Client: My target is a YceI family protein from Thermonema: MKPLFKKYGLYCLLLCLPAWAWAQPGWKVEDYSIHFKIKNAGFYVDGTLNDLEASIAFDPATLKGKIEASVGVATINTDNRTRDKHLLSADYFDAARFPRIYMKSYDFKRAKSGNYIGYFYLTIKDVTRQVTVPFKFDGKTFDGYLEINRRDFGVGDKSWILSDMVKVFIRVNVSRLKN

My starting binder is a nanobody: QVQLVESGGGSVQAGGSLRLSCAASGNIRSLDVVGWFRQAPGKEREGVAALVISLGKTYYADSVKGRFTVSLDNAKNTVYLQMNSLKPEDTALYYCAAAPDAFFYSQKSRSGWDYWGQGTQVTVSA

Folding the sequences together gives this model.
């Protein structure tokens, strides 16, 4: 009977570090701002989204990690109560069927500026699209920006008055999770 | 509550002109956008023109730009659609619509428009 165990079996066990040894740094959300702007008749309407739920793992040195987040659609606030209720309707966000907007990272890269580029799946209603999010991170604050076309997600119809393009500004203040 | 009544439709030869009126009554101070729509038999309804009242800004479909003009007479609470250089393809039932907030404007669907008139027929003969 030949033993299948060689002396290298012990080295394999020593090299099989616990999964926490490969885990990316985790970040706890301390506070945040999710602000959007859309042109209506040539003027910007400002809005916010709240009820953020996030899991943030990101190593700025290796560019490895996973960021998954969602916000509550019913928290939309454009400083107009009637407008905010209408935005929840089936023609816009359809909040009764799709109560949350989701973003899930699938890649990260370093930009030429020394900042970062995040690649995310963005889900609004029943539509998922790939989006590119340039962002800054200094160990305390994530500061990201993206532009989306609302009509790609079926959020309202074609309009001469309301722009298709939405500017989105995301700021998240974080602290390092201890483990 | 707001009521909208269109008038001024009729028959005209190609190259002619018509002026449609959309008279508003009721709580009209709540309105900020008025739109003109048309629907030909067997075709989808389409937006023709719009006016944002608070800003005086006007919008037009490409097919009517330069030929149609929308305007407001505040004293009469009436929005006009002046239609010049009419073509047979302008033949349709014309509707006015109004809403309190231009944010929800839709040029193709009834959604986003709170009030509608009954329509006035425009027929343009060759």
């Amino acid at each position: 009977m030949k033993p299948l165990f060689k002396k290298y079996g012990l080295y394999c066990l020593l090299l099989c570090l616990p999964a926490w040894a490969w885990a990316q740094p985790g970040w706890k959300v301390e506070d945040y701002s999710i602000h959007f702007k859309i042109k209506n008749a040539g003027f910007y309407v400002d809005g916010t989204l709240n009820d953020l739920e996030a899991s943030i793992a990101f190593d700025p040195a290796t560019l490895k990690g996973k960021i998954e987040a969602s916000v509550g659609v019913a928290t939309i606030n454009t400083d107009n109560r009637t407008r905010d209720k209408h935005l929840l309707s089936a023609d816009y966000f359809d909040a009764a069927r799709f109560p949350r907007i989701y973003m899930k990272s699938y890649d990260f890269k370093r930009a030429k500026s020394g900042n970062y580029i995040g690649y995310f799946y963005l889900t609004i209603k029943d539509v998922t699209r790939q989006v590119t999010v340039p962002f800054k991170f200094d160990g305390k604050t994530f500061d990201g920006y993206l532009e989306i076309n609302r009509r790609d997600f079926g959020v309202g119809d074609k309009s001469w008055i309301l722009s298709d393009m939405v500017k989105v500004f995301i700021r998240v203040n974080v602290s390092r999770l201890k483990n | 509550q707001v009521q909208l009544v269109e008038s001024g439709g009729g028959s005209v030869q190609a190259g002619g002109s018509l002026r449609l009126s959309c008279a508003a009554s009721g709580n009209i101070r709540s309105l900020d956008v008025v739109g003109w729509f048309r629907q030909a038999p067997g075709k989808e309804r389409e937006g023709v023109a719009a006016l944002v009242i608070s800003l005086g800004k006007t919008y037009y479909a490409d097919s009517v730009k330069g030929r149609f003009t929308v305007s407001l007479d505040n004293a009469k609470n009436t929005v006009y659609l002046q239609m010049n250089s009419l073509k047979p393809e302008d033949t349709a039932l014309y509707y006015c619509a109004a809403a309190p907030d231009a944010f929800f404007y839709s040029q193709k669907s009834r959604s986003g428009w709170d009030y509608w008139g009954q329509g006035t027929q425009v027929t343009v003969s060759a």

Where do they meet?

Consultant: The binder's CDR3 sets Phe103 among target Ile38, Asn40, Val45, Arg83, Leu87 and Leu162, and Phe104 against Arg83, His86, Leu87 and Tyr92. CDR2, CDR3 and some framework also surround the target loop from Asp157 to Leu162. Numbering is sequential along each chain, not by an antibody scheme. All structures and outcomes here are computed, not measured.

Client: With p.Phe103Arg in the binder, would the complex be more or less stable?

Consultant: Less stable, by prediction. The variant has no reliable placement on the target. Phe103 lies in a largely greasy pocket, where arginine would probably bury a charge beside the target's positive Arg83. The starting design remains the parent.

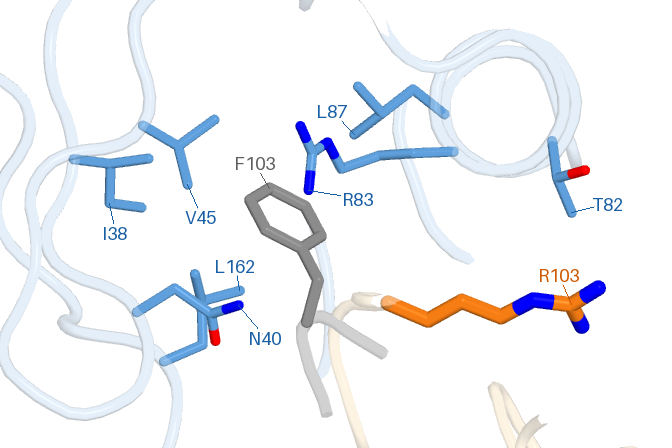
Close-up of p.Phe103Arg with target Ile38, Val45, Arg83, Leu87 and Leu162, showing the old side chain gray, the new one orange and target residues blue. The close-ups each come from a single predicted structure, whose polar contacts are dashed; the text goes by what most predictions agree on, which may be fewer bonds.

Client: What's the binding outcome of p.Leu55Ile?

Consultant: A predicted improvement, so this becomes the parent. Both side chains at this CDR2 position rest against target Phe43. Elsewhere, binder Gln107 gains a hydrogen bond to the backbone of target Ser159, while binder Lys57 loses one to the backbone of Ala41. Isoleucine's earlier branch may seat the loop differently, but the contacts don't clearly explain the gain.

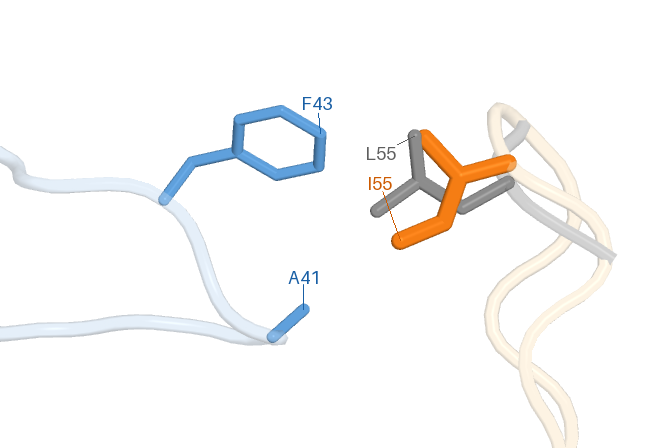
The p.Leu55Ile mutation beside target Ala41 and Phe43.

Client: Would p.Gln107Pro hurt the binder's grip?

Consultant: Yes, it is expected to weaken binding, and the parent stays. Gln107 lies along target Lys158, Ser159 and Trp160 and hydrogen-bonds to the Ser159 backbone. Proline, with no hydrogen-bond donor, keeps only the Trp160 contact. Binder Ser106 also loses its bond to Asp157, and binder Tyr105 trades packing against Ser159 for a backbone hydrogen bond to it. This target loop seems to favor a polar partner.

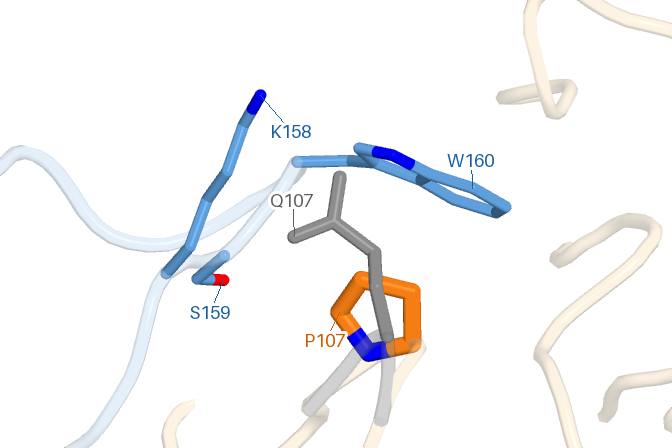
The p.Gln107Pro mutation with target Lys158, Ser159 and Trp160.

Client: Is p.Phe104Met a stronger or weaker binder than the parent?

Consultant: Much weaker, in the prediction, with no dependable binding arrangement. Methionine is hydrophobic too, but thin and flexible. It probably cannot replace the flat ring that spans target Arg83, His86, Leu87 and Tyr92.

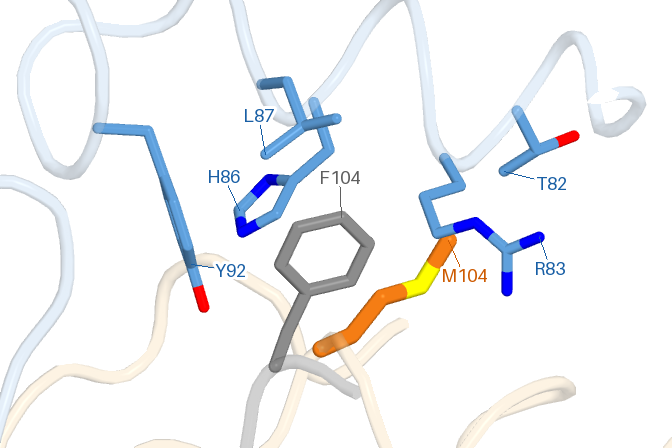
The p.Phe104Met mutation among target Thr82, Arg83, His86, Leu87 and Tyr92.

Client: Up, down or flat: binding after p.Phe104Gly?

Consultant: Predicted binding goes far down, and the binder's position becomes uncertain. Glycine removes the side chain altogether, presumably leaving that same mostly helical patch uncovered and loosening CDR3.

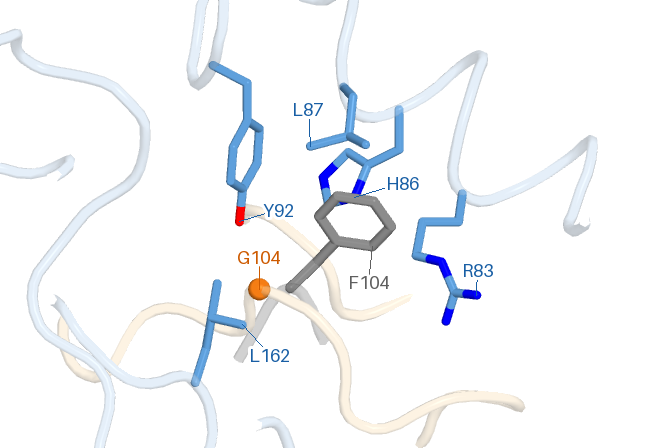
The p.Phe104Gly mutation near target Arg83, His86, Leu87, Tyr92 and Leu162.

Client: Should p.Asp101Tyr+p.Phe103Leu+p.Phe104Tyr+p.Tyr105Pro go into affinity maturation?

Consultant: No, modelled binding falls sharply and no convincing complex emerges. This step removes the acid that forms a salt bridge with target Arg83, alters both phenylalanines, and takes away the ring lying against Ser159, Trp160 and Ile161. Any of these could be responsible.

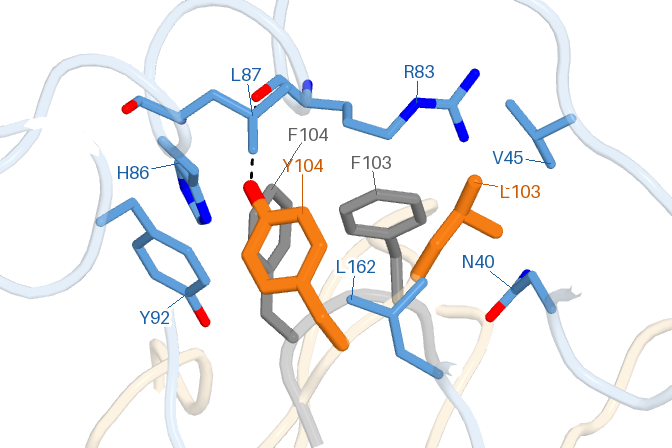
The p.Phe104Tyr and p.Phe103Leu mutations with target Asn40, Val45, Arg83, His86, Leu87, Tyr92 and Leu162.

Client: Would p.Leu31Phe+p.Ala99Asp+p.Gln107Glu+p.Lys108Arg make the complex more or less stable?

Consultant: More stable, as computed, and all four carry forward in the new parent. Glu107 keeps glutamine's packing and adds a salt bridge to target Lys158. It also pairs backbone to backbone with Lys158 and hydrogen-bonds to Trp160, though the bond to the Ser159 backbone goes. Arg108 rests against target Asp157, which lysine only grazes. Binder Tyr105 gains a backbone hydrogen bond to Ser159, while Ser106 loses its bond to Asp157.

Positions 31 in CDR1 and 99 in CDR3 have no lasting target contact before or after. Better charge matching along the target loop is a plausible explanation, but no mutation can be credited alone.

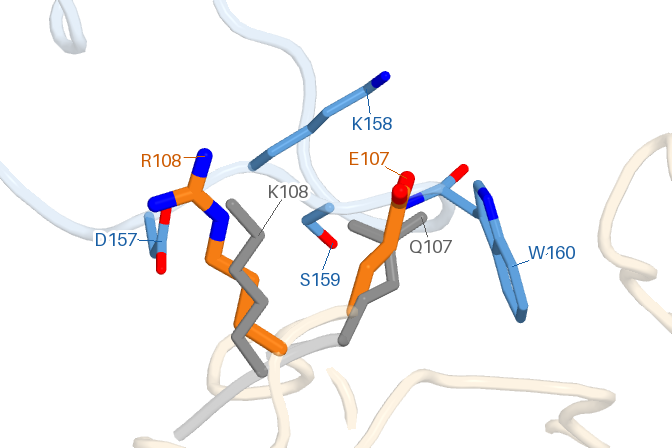
The p.Gln107Glu and p.Lys108Arg mutations along target Asp157, Lys158, Ser159 and Trp160.

Client: What happens to binding with p.Ile55Met+p.Tyr59Ile+p.Ala102Tyr+p.Ser106Lys?

Consultant: A large predicted reduction, with no settled docking position, so the parent is kept. In the parent, Ile55 meets target Phe43, Tyr59 covers Trp160 and Ile161, Ala102 touches Ile161, and Ser106 brushes Asp157 and Lys158. Losing the ring at 59 or crowding position 102 could matter, but this step cannot separate the causes.

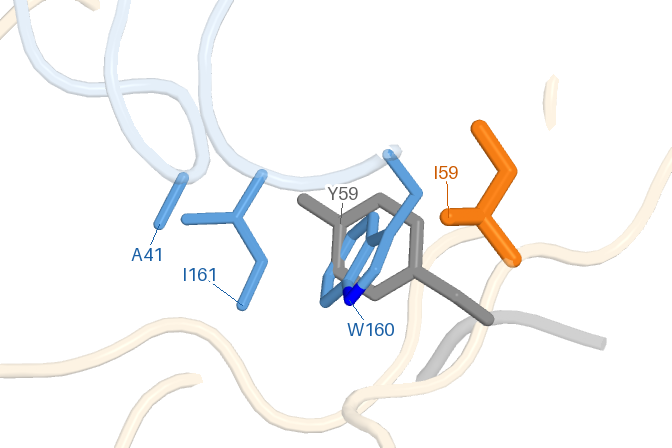
The p.Tyr59Ile mutation near target Ala41, Trp160 and Ile161.

Client: Would p.Tyr59Val alone hurt the grip?

Consultant: Yes, severely, according to the prediction, which cannot place the binder with confidence. Valine is probably too short to cover target Trp160 and Ile161 as the tyrosine ring does from CDR2. That makes p.Tyr59Ile a reasonable suspect in the previous step, without clearing its companions.

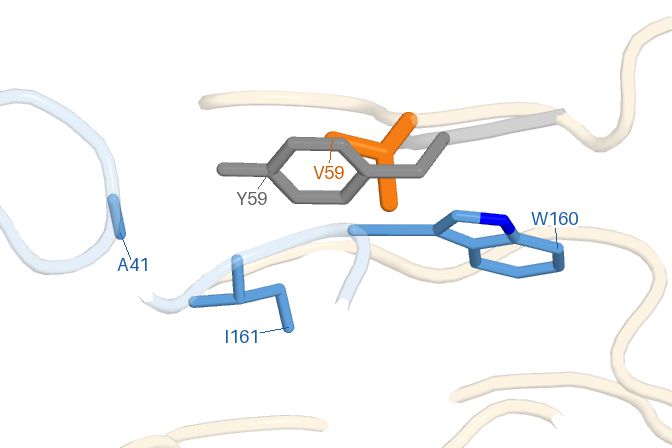
The p.Tyr59Val mutation near target Ala41, Trp160 and Ile161.

Client: Is p.Phe103Tyr stronger or weaker than the parent?

Consultant: Far weaker, as modelled, and the complex is poorly defined. The only addition is a hydroxyl, which suggests that the pocket lined by target Ile38, Val45, Leu87 and Leu162 has little spare room or no partner for a buried polar group. That reading also fits the arginine result.

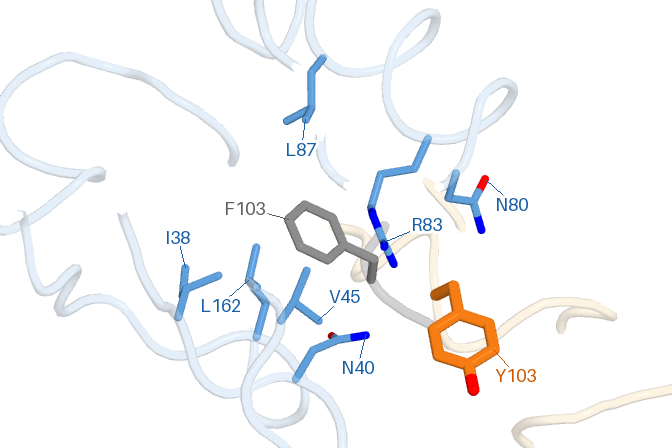
The p.Phe103Tyr mutation among target Ile38, Asn40, Val45, Asn80, Arg83, Leu87 and Leu162.

Client: Does binding go up, down or stay flat after p.Tyr59Trp+p.Asp101His+p.Ala102Tyr+p.Phe104Ile?

Consultant: Well down, by prediction, with no trustworthy fit. Two larger side chains arrive where the parent meets target Ile161, the acid facing Arg83 goes, and position 104 loses its ring. The last change alone might suffice, given methionine and glycine there, so we learn little about tryptophan at 59.

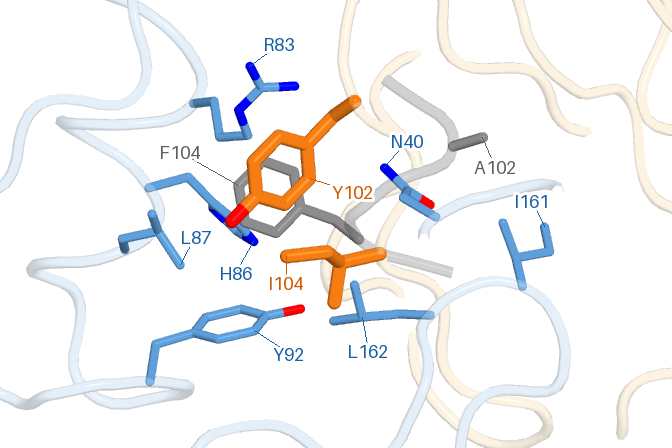
The p.Phe104Ile and p.Ala102Tyr mutations with target Asn40, Arg83, His86, Leu87, Tyr92, Ile161 and Leu162.

Client: Should p.Asp101Glu+p.Phe103Val+p.Phe104Tyr+p.Ser106Asn go into the maturation round?

Consultant: No, it is predicted to undermine binding badly, leaving the binder's placement unresolved. Glu101 retains the charge that pairs with target Arg83, and Ser106 has only glancing contacts to lose. I suspect valine underfills the pocket at 103, or the hydroxyl fits poorly at 104, but neither is isolated.

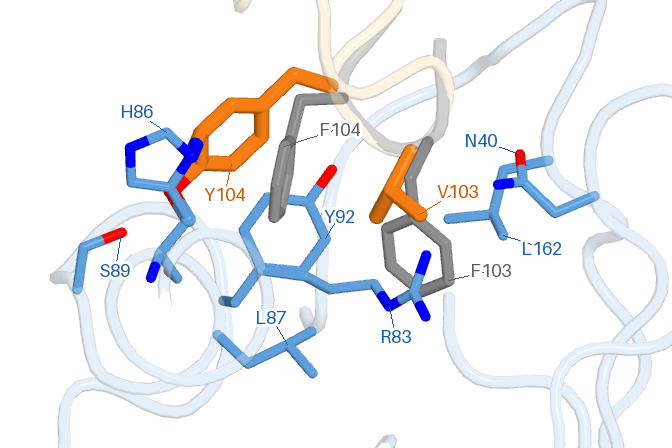
The p.Phe103Val and p.Phe104Tyr mutations with target Asn40, Arg83, His86, Leu87, Ser89, Tyr92 and Leu162.

Client: Would the complex be more or less stable with p.Tyr105Arg?

Consultant: Much less stable, in the prediction, and no clear binding mode remains. Tyr105 lies against target Ser159, Trp160 and Ile161, and its backbone hydrogen-bonds to Ser159. Arginine could in principle keep that bond, so the likelier problem is a flexible, charged chain replacing a ring on a mostly hydrophobic surface.

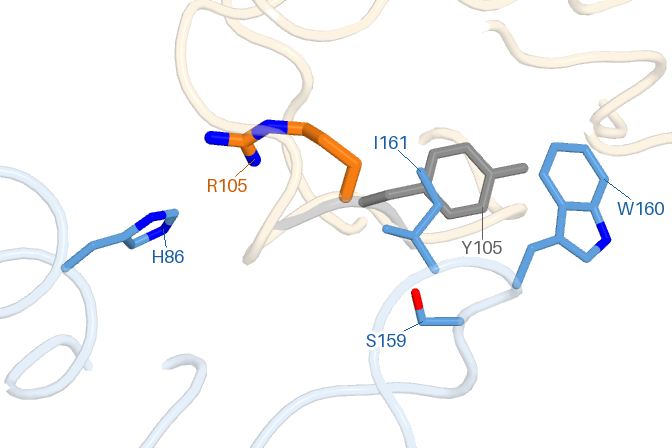
The p.Tyr105Arg mutation beside target His86, Ser159, Trp160 and Ile161.

Client: What's the outcome of p.Lys57Gln+p.Ala102Tyr+p.Phe104Asp+p.Glu107Val?

Consultant: A large reduction in computed binding, without a credible docked structure. Lys57 only skims target Ala41 and Gly42, but the other mutations are drastic. Tyrosine adds bulk beside Ile161, aspartate puts a charge where a ring meets Leu87 and Tyr92, and valine cannot form the salt bridge to Lys158. Their shares of the loss are unknown.

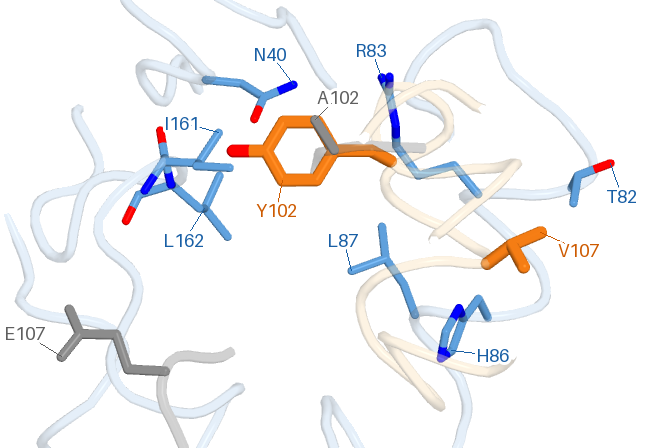
The p.Glu107Val and p.Ala102Tyr mutations, with the variant overlaid on the parent's pose and target Asn40, Thr82, Arg83, His86, Leu87, Ile161 and Leu162 drawn.

Client: Would p.Ser54Arg hurt the binder's hold?

Consultant: No, it is predicted to improve it, and this becomes the parent. Neither serine nor arginine at this CDR2 position makes a persistent contact with the target, so the contacts don't explain the gain. An indirect effect on the loop is possible.

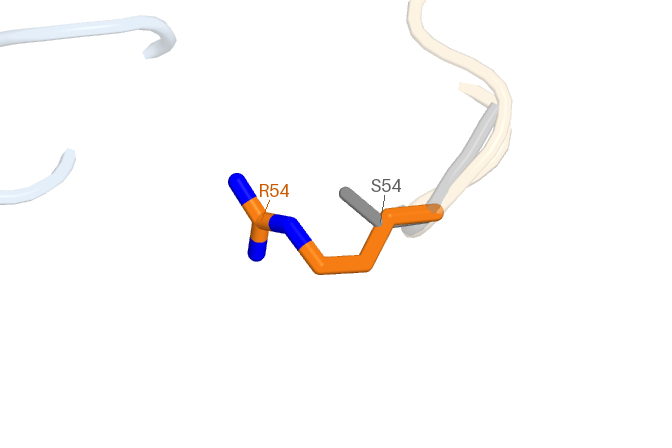
The p.Ser54Arg mutation, with no target residue close enough to draw.

Client: On this parent, is p.Phe104Met stronger or weaker?

Consultant: Again predicted to be far weaker, though this time there is a structure to interpret. Methionine still reaches target Arg83, His86 and Tyr92 but loses Leu87, and binder Glu107 loses its salt bridge to Lys158. The ring may both fill its own patch and steady the rest of CDR3.

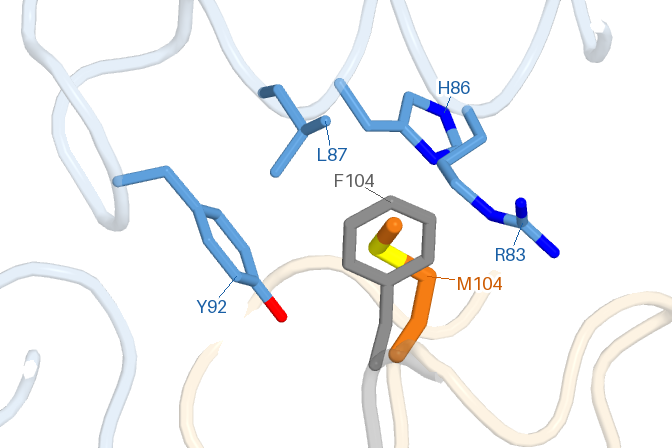
The p.Phe104Met mutation against target Arg83, His86, Leu87 and Tyr92.

Client: Up, down or flat after p.Ala102Pro?

Consultant: Sharply down, as computed, with the binder's position in doubt. Ala102 touches target Ile161 and directly precedes the two phenylalanines. Proline restricts the backbone and removes its amide hydrogen, which may misalign those rings.

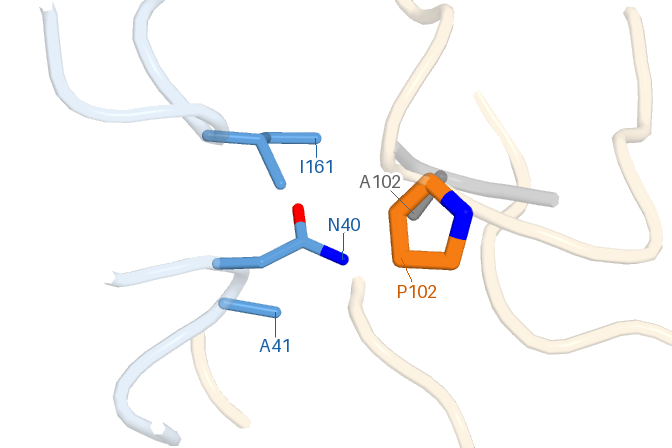
The p.Ala102Pro mutation near target Asn40, Ala41 and Ile161.

Client: Which design comes out best?

Consultant: The one carrying p.Leu31Phe+p.Ser54Arg+p.Leu55Ile+p.Ala99Asp+p.Gln107Glu+p.Lys108Arg. It is predicted to bind far better than the start, with a confidently modelled interface. Its sequence is: QVQLVESGGGSVQAGGSLRLSCAASGNIRSFDVVGWFRQAPGKEREGVAALVIRIGKTYYADSVKGRFTVSLDNAKNTVYLQMNSLKPEDTALYYCAADPDAFFYSERSRSGWDYWGQGTQVTVSA

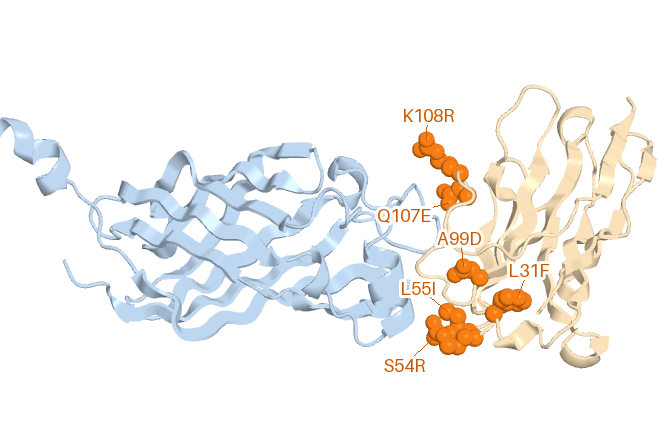
The whole final complex, with the target pale blue, the binder pale orange and side chains that differ from the start as orange spheres.

Client: So what does this target want from a binder?

Consultant: The predictions favor an aromatic core: binder Phe103 in the hydrophobic pocket, Phe104 against the helical patch, and Tyr59 and Tyr105 on target Trp160 and Ile161. Small or aliphatic binder residues surround it, with Ala50 and Ala61 at Trp160, Val52 and Ala102 at Ile161, and Ile55 at Phe43.

At the rim they favor complementary charges, although these are never tested singly. In the final model, binder Asp101 pairs with target Arg83, Glu107 with Lys158, and Arg108 with Asp157, despite the like charge of target Arg151 nearby. Binder Arg54 is favored for reasons that remain unclear.

They argue against charge or even a hydroxyl at binder position 103, replacing the rings at 59, 104 or 105 with small or flexible side chains, and proline at 102 or 107. Tyrosine at 102 is also suspect, though it appears only alongside other mutations.